Designing a minibinder for a Bordetella GNAT family N-acetyltransferase

The target is a GNAT family N-acetyltransferase from Bordetella, possibly a single domain of it: MDHPVLPDTMQFLPVDDHDFDAMAELRALAMRPSLERLGRYDPERSRNRLRATFVPADMRWICHEGARVGFYAVSREAGAMRLDHLYLHPDAQGLGLGRMVVQAVIAQARTNGLPLRVTALRGSESNAFYRRNGFVRAGESEWDIEYEHAAP

The starting minibinder is: MSKKKKKKIKEKKKKFKSFKELLKFIMKVLKKLGKKYADNEEARKEVREFQRDINRIYKRNKDGDDYDPSGNEIVEFLLDDLMDLIEFFEKEQ

Predicted complex (target, then binder):
Amino acid sequence: MDHPVLPDTMQFLPVDDHDFDAMAELRALAMRPSLERLGRYDPERSRNRLRATFVPADMRWICHEGARVGFYAVSREAGAMRLDHLYLHPDAQGLGLGRMVVQAVIAQARTNGLPLRVTALRGSESNAFYRRNGFVRAGESEWDIEYEHAAP
Amino acid sequence: MSKKKKKKIKEKKKKFKSFKELLKFIMKVLKKLGKKYADNEEARKEVREFQRDINRIYKRNKDGDDYDPSGNEIVEFLLDDLMDLIEFFEKEQ
């Protein structure tokens, strides 16, 4: 009954241990513009950080028109799901794919009867993005705004 | 990573009684860095991504017996990255 809201050109595919190298490369490319502006772009450092958090069972490829253009990670926490990561290749940004991923993960959370949580850096554009996607401010810290998309 | 730096990291690693104490220390340092350099959005984003990685590792350790089997190598990489980040911010700010 609850279907993900995805166009025919998009798929989410499972991740396994053999995907680490491809995923590390994609994450490094996705972060490259920001890290280059900071002067801290280092693909090996990025790779090692992904190694530390690589949990294939929580991760899915984002495929668009037959190409792997990003990935996301969703985990379970007490009474909720959390969207931990969402990375898109720079060439796939600006196409509305991020919104489509978020809406699909919201639908998944609703199917499980759980709220979906995200964290946005205080003052970043991610705040407006999550609000536009139906998330409501649920808490804050000095650095972050916590958002929640309510359970059904 | 140089031989001298690897030795320094191993010595710092030994100062902590547990992996969870080490992760708490890293998180505390990252919060301090984020506060000190809050006016640069890219720097805040980098610190925050690191904090999210640390928090995810901590939660996995807290919620069960499963922990990444490569924990020692990961610890060394995390400490190396933290030290490089500290040096970067101290030289650039």

All structures and binding effects described here are inferred by computation rather than observed.

Trial 1. The starting design is the template, and it has no reliable pose on the target, so its contacts are unknown. Should I expect alanine in place of Arg60, in the binder's third helix, to leave binding intact or change it? Prediction: change it, for the worse. The variant has no reliable pose either, leaving the cause open.

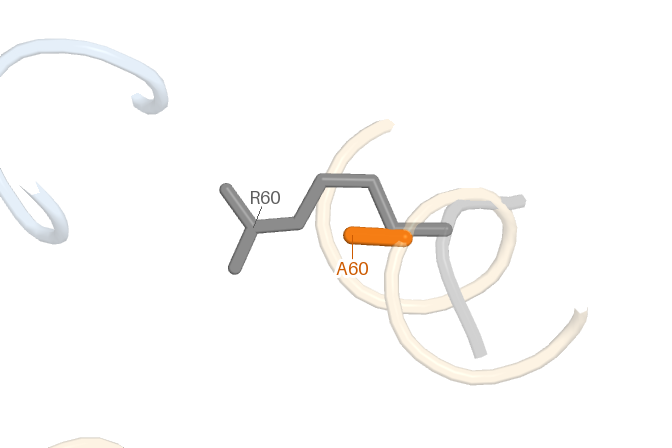
Alanine in place of Arg60, designs superimposed, with the old side chain gray, the new one orange and no target residue (blue in these close-ups) near enough to show. Here and below, any dashes link polar atoms that lie close in one sampled model; only those that persist from model to model count as bonds in the text.

Trial 2. Does phenylalanine in place of the same Arg60 make this a better binder? Prediction: no, a worse one. The pose remains uncertain. Since both a small and a large nonpolar replacement fall short, arginine's charge may matter here.

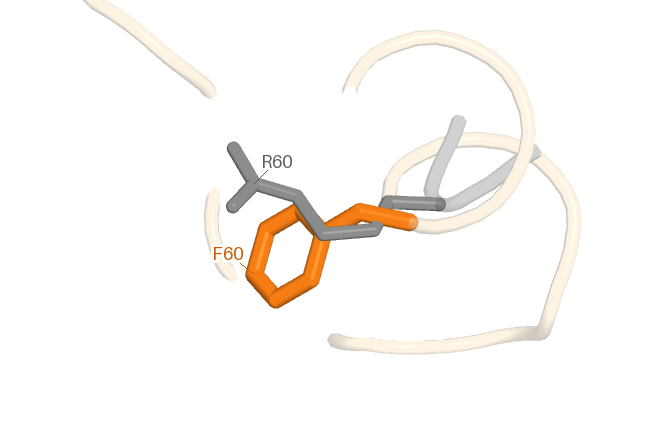
Phenylalanine in place of Arg60, designs superimposed, with no target residue close enough to draw.

Trial 3. Take glycine in place of Lys35 in the binder's second helix and glutamate in place of Asp81 in its fourth, neither with known contacts. Does binding drop? Prediction: no, it holds steady. The complex is still too uncertain to interpret, and the template stays.

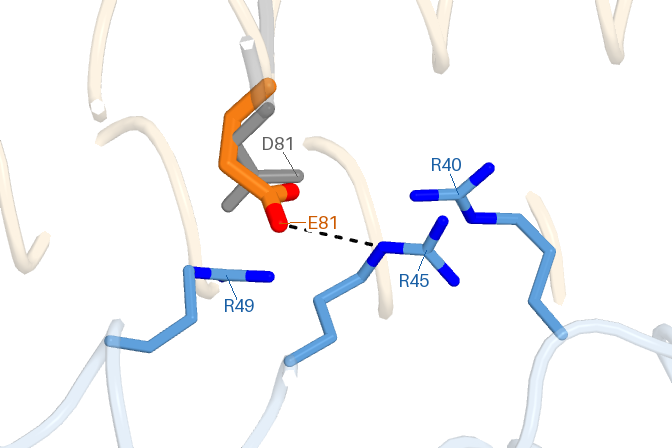
Glutamate in place of Asp81, with the target's Arg40, Arg45 and Arg49.

Trial 4. The binder's Glu41, in the third helix, also has no established partner. Is a variant with aspartate in place of Glu41 worth synthesizing for tighter binding? Prediction: probably not; binding looks unchanged. The shorter side chain keeps the charge, and no dependable pose emerges.

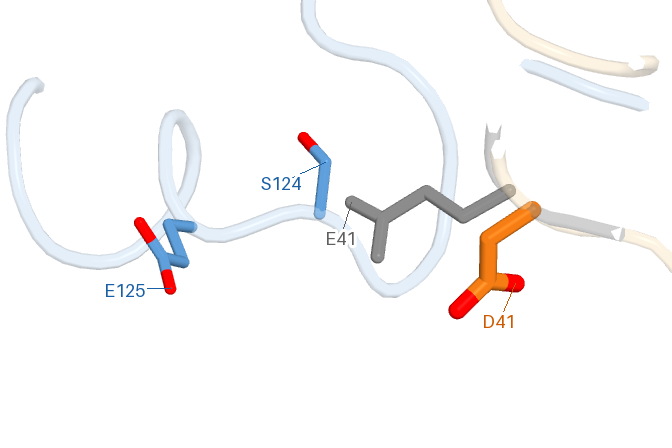
Aspartate in place of Glu41, with the target's Ser124 and Glu125.

Trial 5. Should I expect alanine in place of Arg44 and glutamate in place of Asp53, both in the binder's third helix, to leave binding intact or change it? Prediction: change it, for the worse. With no trustworthy contacts before or after, the loss is unexplained and could come from either change.

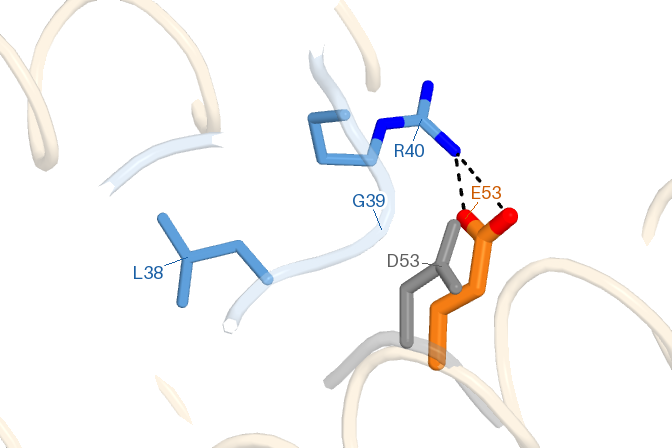
Glutamate in place of Asp53, designs superimposed, with the target's Leu38, Gly39 and Arg40.

Trial 6. The binder's Arg48 lies in the same helix, its contacts likewise unknown. Does phenylalanine in place of Arg48 make a better binder? Prediction: yes, a far better one. A well-defined pose appears, with the ring resting against the target's Thr119, Ala120, Leu121 and Asp144. This largely uncharged patch of strand probably suits a flat, hydrophobic ring better than a flexible, charged chain. The variant becomes the template.

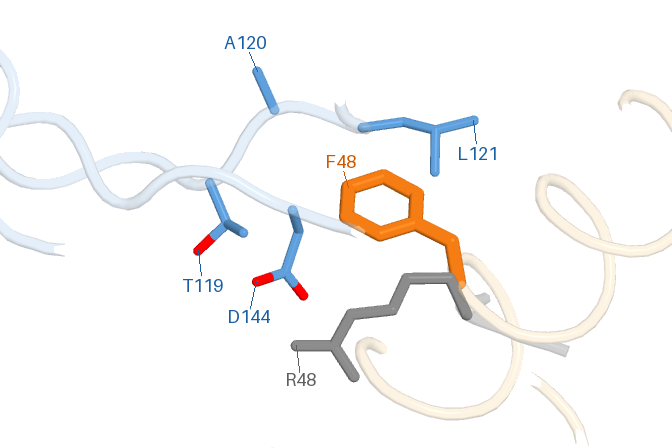
Phenylalanine in place of Arg48, with the target's Thr119, Ala120, Leu121 and Asp144.

Trial 7. The binder's Glu42, in the third helix, lies against the target's Ser34, Arg37 and Leu38, forming a salt bridge with Arg37, while its Phe48 covers the strand patch. With arginine in place of Glu42 and leucine in place of Phe48, does binding drop? Prediction: yes, sharply, and the pose becomes unreliable. The new arginine may be repelled by the target's Arg37, and leucine may cover the patch less well, but the pair cannot be separated.

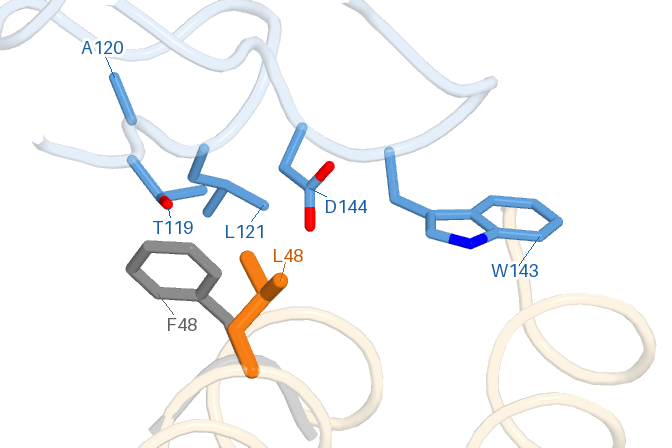
Leucine in place of Phe48, designs superimposed, with the target's Thr119, Ala120, Leu121, Trp143 and Asp144.

Trial 8. The binder's Glu46, also in the third helix, touches the target's Leu38 and forms salt bridges with its Arg40 and Arg49. Is phenylalanine in place of Glu46 worth synthesizing for tighter binding? Prediction: no, it probably binds worse. The ring meets the target's Leu35 and Leu38, but the salt bridges vanish. The binder's Phe77 also loses touch with the target's Arg45 and Arg49, and the binder's Leu85 with the target's Arg40. The added hydrophobic contact apparently cannot repay these losses.

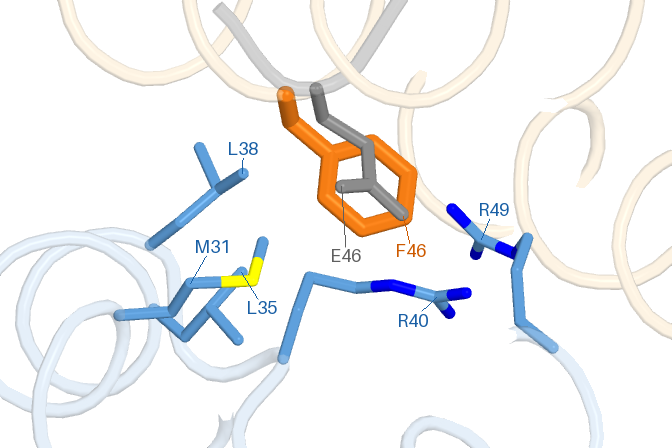
Phenylalanine in place of Glu46, with the target's Met31, Leu35, Leu38, Arg40 and Arg49.

Trial 9. From the third helix, the binder's Arg52 hydrogen-bonds to the backbone of the target's Asp84. Should I expect lysine in place of Arg52 to leave binding intact or change it? Prediction: change it, greatly for the worse, with no dependable pose left. Both residues are positive, so arginine's longer reach and its broad, hydrogen-bonding tip are probably what count.

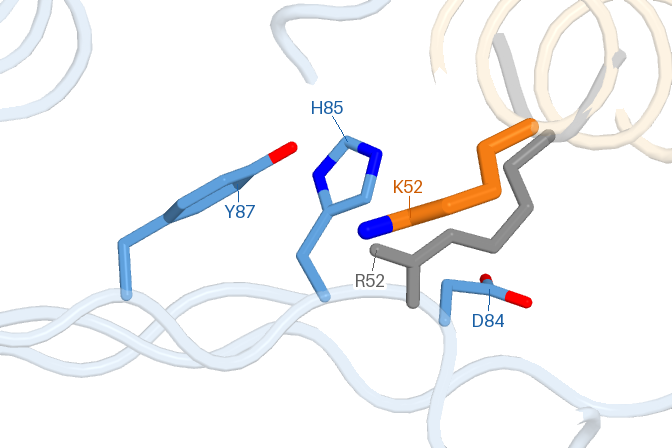
Lysine in place of Arg52, designs superimposed, with the target's Asp84, His85 and Tyr87.

Trial 10. The binder's Gln51, in the third helix, grazes the target's Asp144. The binder's Asp81 forms salt bridges with the target's Arg40, Arg45 and Arg49. Does tyrosine in place of both Gln51 and Asp81 make a better binder? Prediction: no, it's about the same. The binder's Tyr51 settles on the target's Trp143, while the binder's Tyr81 lies against the target's Arg45 and Arg49, hydrogen-bonding to the latter. Aromatic packing may offset the lost salt bridges. The template stays.

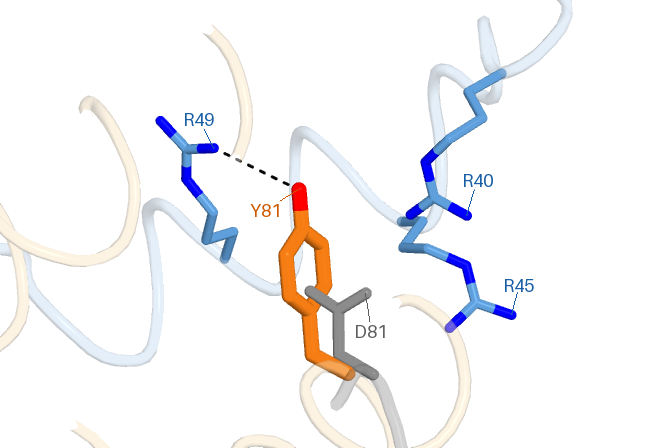
Tyrosine in place of Asp81, with the target's Arg40, Arg45 and Arg49.

Trial 11. The binder's Ala43, in the third helix, only brushes the target's Leu38, and its Phe48 sits on the strand patch. With leucine in place of Ala43 and valine in place of Phe48, does binding drop? Prediction: yes, steeply, and the pose is again uncertain. Valine is small and fits helices poorly, while leucine could crowd its neighbors. Both variants that give up the ring fare badly, suggesting it matters, though each carries a second change.

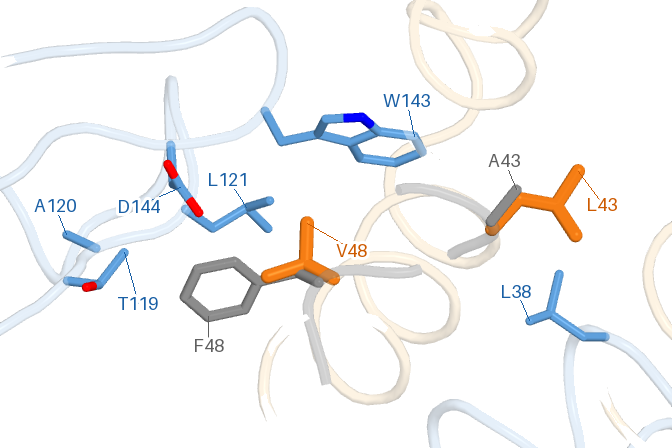
Valine in place of Phe48 and leucine in place of Ala43, with the target's Leu38, Thr119, Ala120, Leu121, Trp143 and Asp144.

Trial 12. The binder's Glu42 pairs with the target's Arg37. Farther along the helix, the binder's Arg56 forms salt bridges with the target's Asp58 and Asp84 and hydrogen-bonds to the backbone of its Thr53. Are leucine in place of Glu42 and isoleucine in place of Arg56 worth synthesizing together for tighter binding? Prediction: yes, likely worth it. Leu42 rests on the target's Leu38, and Ile56 on the target's Thr53, Asp84 and His85. The binder's Arg52 gains a hydrogen bond to the target's Tyr87. Nonpolar packing may outweigh the surrendered salt bridges, though neither change can take the credit alone. This becomes the template.

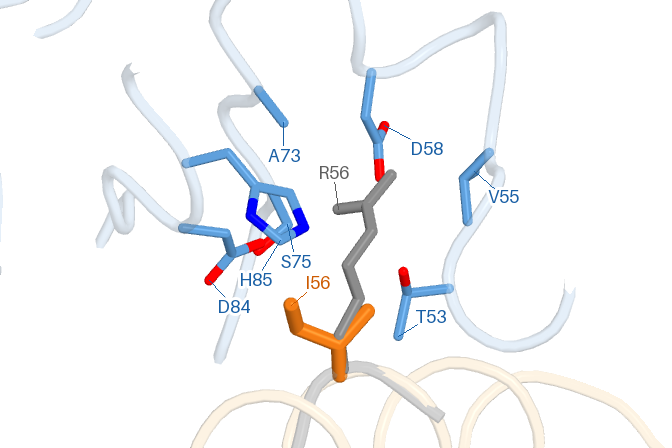
Isoleucine in place of Arg56, with target residues including Thr53, Asp58, Asp84 and His85.

Trial 13. In the third helix, the binder's Lys45 skims the target's Ser34 and Leu121, and its Glu49 makes a backbone hydrogen bond with the target's Arg49. Should I expect glutamate in place of Lys45 and serine in place of Glu49 to leave binding intact or change it? Prediction: leave it intact. Glu45 leans on the target's Leu121, and Ser49 only grazes the target's Arg27, Met31 and Arg49. Neither original side chain seems essential, and the template stays.

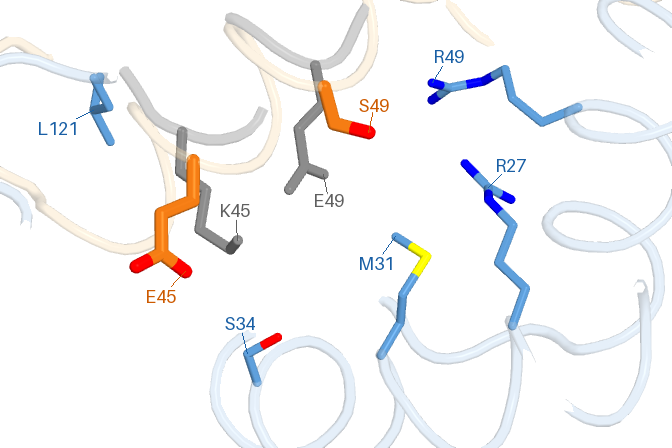
Glutamate in place of Lys45 and serine in place of Glu49, with the target's Arg27, Met31, Ser34, Arg49 and Leu121.

Trial 14. In the fourth helix, the binder's Ile74 touches the target's Ala52, and its Phe77 lies against the target's Arg45, Asn48 and Arg49. Do arginine in place of Ile74 and isoleucine in place of Phe77 make a better binder? Prediction: yes, by a large margin. Arg74 keeps the contact and adds hydrogen bonds to the backbone of the target's Ala52 and Phe54, while Ile77 fits against the target's Arg51 and Ala52. Elsewhere, the binder's Glu41 gains a salt bridge with the target's Arg37. Arginine may satisfy exposed backbone oxygens where the target's helix ends, and the smaller isoleucine may let the helices seat better. Both changes enter the template, their separate shares unknown.

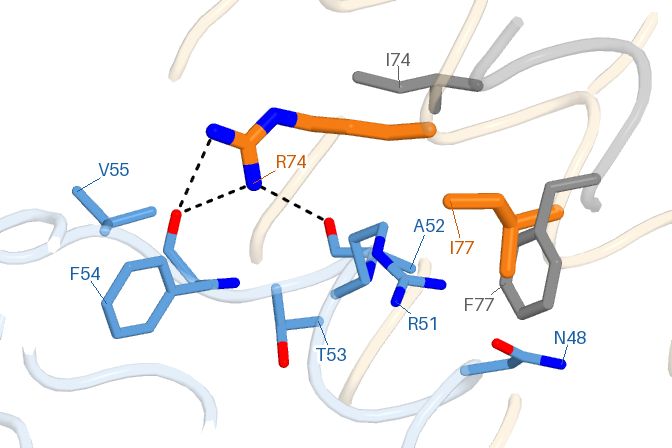
Arginine in place of Ile74 and isoleucine in place of Phe77, designs superimposed, with target residues including Arg51, Ala52 and Phe54.

Trial 15. The binder's Lys31, in the second helix, just reaches the target's Trp143, and its Glu49 retains the backbone hydrogen bond with the target's Arg49. With asparagine in place of Lys31 and serine in place of Glu49, does binding drop? Prediction: no, it holds steady. Asn31 rests on that tryptophan, and Ser49 keeps the backbone bond while adding another hydrogen bond to the same arginine. The extra contacts bring no evident gain, so the template stays.

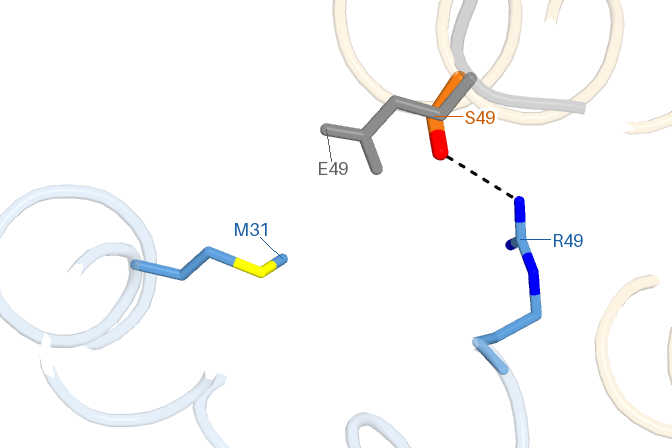
Serine in place of Glu49, with the target's Met31 and Arg49.

Trial 16. The binder's Ile57, in the third helix, makes only glancing contact with the target's Ala52. Is leucine in place of Ile57 worth synthesizing for tighter binding? Prediction: no, it probably binds worse. Leucine packs against the target's Thr53, and the binder's Ile77 gains contact with the target's Asn48, so the contacts do not explain the decline. Isoleucine's shape may suit the binder's own fold better.

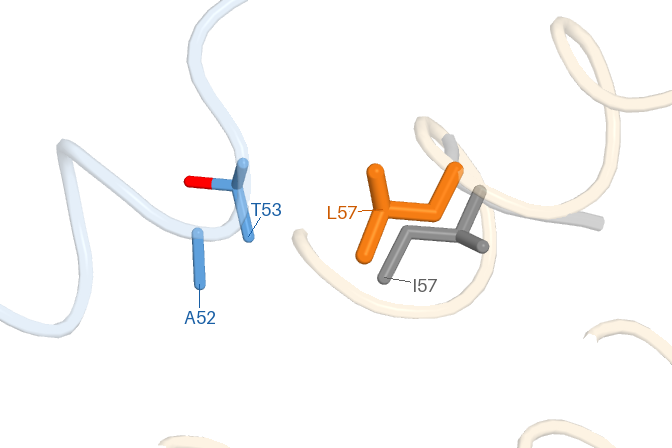
Leucine in place of Ile57, with the target's Ala52 and Thr53.

Trial 17. The binder's Ala38 sits in a loop without lasting target contact. Its Arg60 now lies on the target's Val55 and forms a salt bridge with the target's Asp58. Should I expect serine in place of Ala38 and lysine in place of Arg60 to leave binding intact or change it? Prediction: leave it intact. Serine makes no lasting contact either, and lysine reproduces both of arginine's interactions. Together with the first two trials, this suggests that a long, positive side chain is what matters here. The template stays.

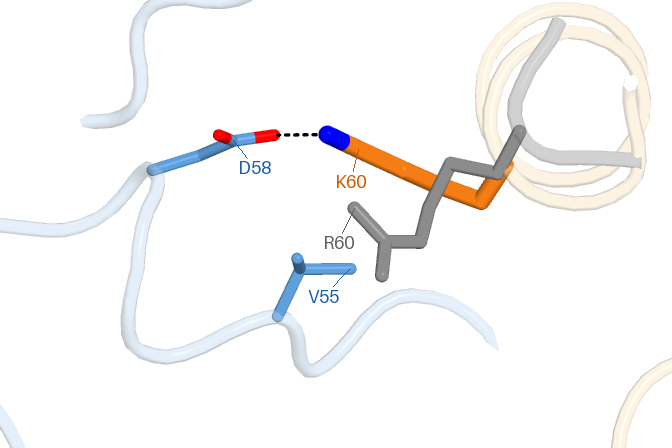
Lysine in place of Arg60, with the target's Val55 and Asp58.

Trial 18. The binder's Lys35 brushes the target's Glu142 and Trp143. Its Lys59, in the third helix, hydrogen-bonds to the target's Ser75 and forms salt bridges with the target's Glu77 and Asp84. Do glycine in place of Lys35 and arginine in place of Lys59 make a better binder? Prediction: no, it's no different. Gly35 still grazes the tryptophan, and Arg59 keeps lysine's polar partners, so either positive residue appears to serve. The template stays.

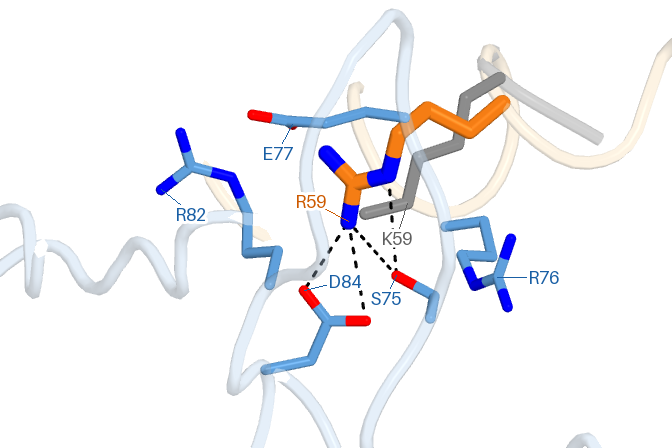
Arginine in place of Lys59, with the target's Ser75, Arg76, Glu77, Arg82 and Asp84.

The best design overall is the template from trial 14, which carries Leu42, Phe48, Ile56, Arg74 and Ile77. It has a well-defined modelled interface and is predicted to bind far better than the starting design.

Its sequence is: MSKKKKKKIKEKKKKFKSFKELLKFIMKVLKKLGKKYADNELARKEVFEFQRDINIIYKRNKDGDDYDPSGNERVEILLDDLMDLIEFFEKEQ

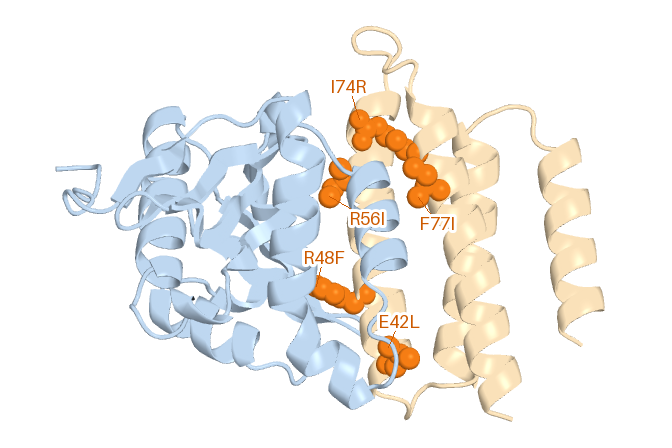
The final complex, with the target pale blue, the binder pale orange and the side chains that differ from the start as orange spheres.

The predictions favor an interface carried by the binder's third and fourth helices. The clearest preferences are phenylalanine at binder position 48, over the target's Thr119 to Leu121, and arginine at binder position 52, beside the target's His85 and Tyr87. Two pairs are favored as pairs: hydrophobic side chains at binder positions 42 and 56, against the target's Leu38 and Thr53, and arginine at 74 with isoleucine at 77, around the target's Ala52.

Matching charges complete the modelled interface. The binder's acidic residues at 41, 46, 53, 81 and 84 face the target's Arg37, Arg40, Arg45 and Arg49, although tyrosine at 81 is tolerated alongside tyrosine at 51. Lysine or arginine at binder positions 59 and 60 meets the target's Asp58, Glu77 and Asp84.

The predictions argue against lysine at binder position 52, phenylalanine at 46, leucine at 57 and, on weaker evidence, nonpolar residues at 60 or smaller side chains at 48. Neither a conservative substitution nor an added contact is a safe bet by itself.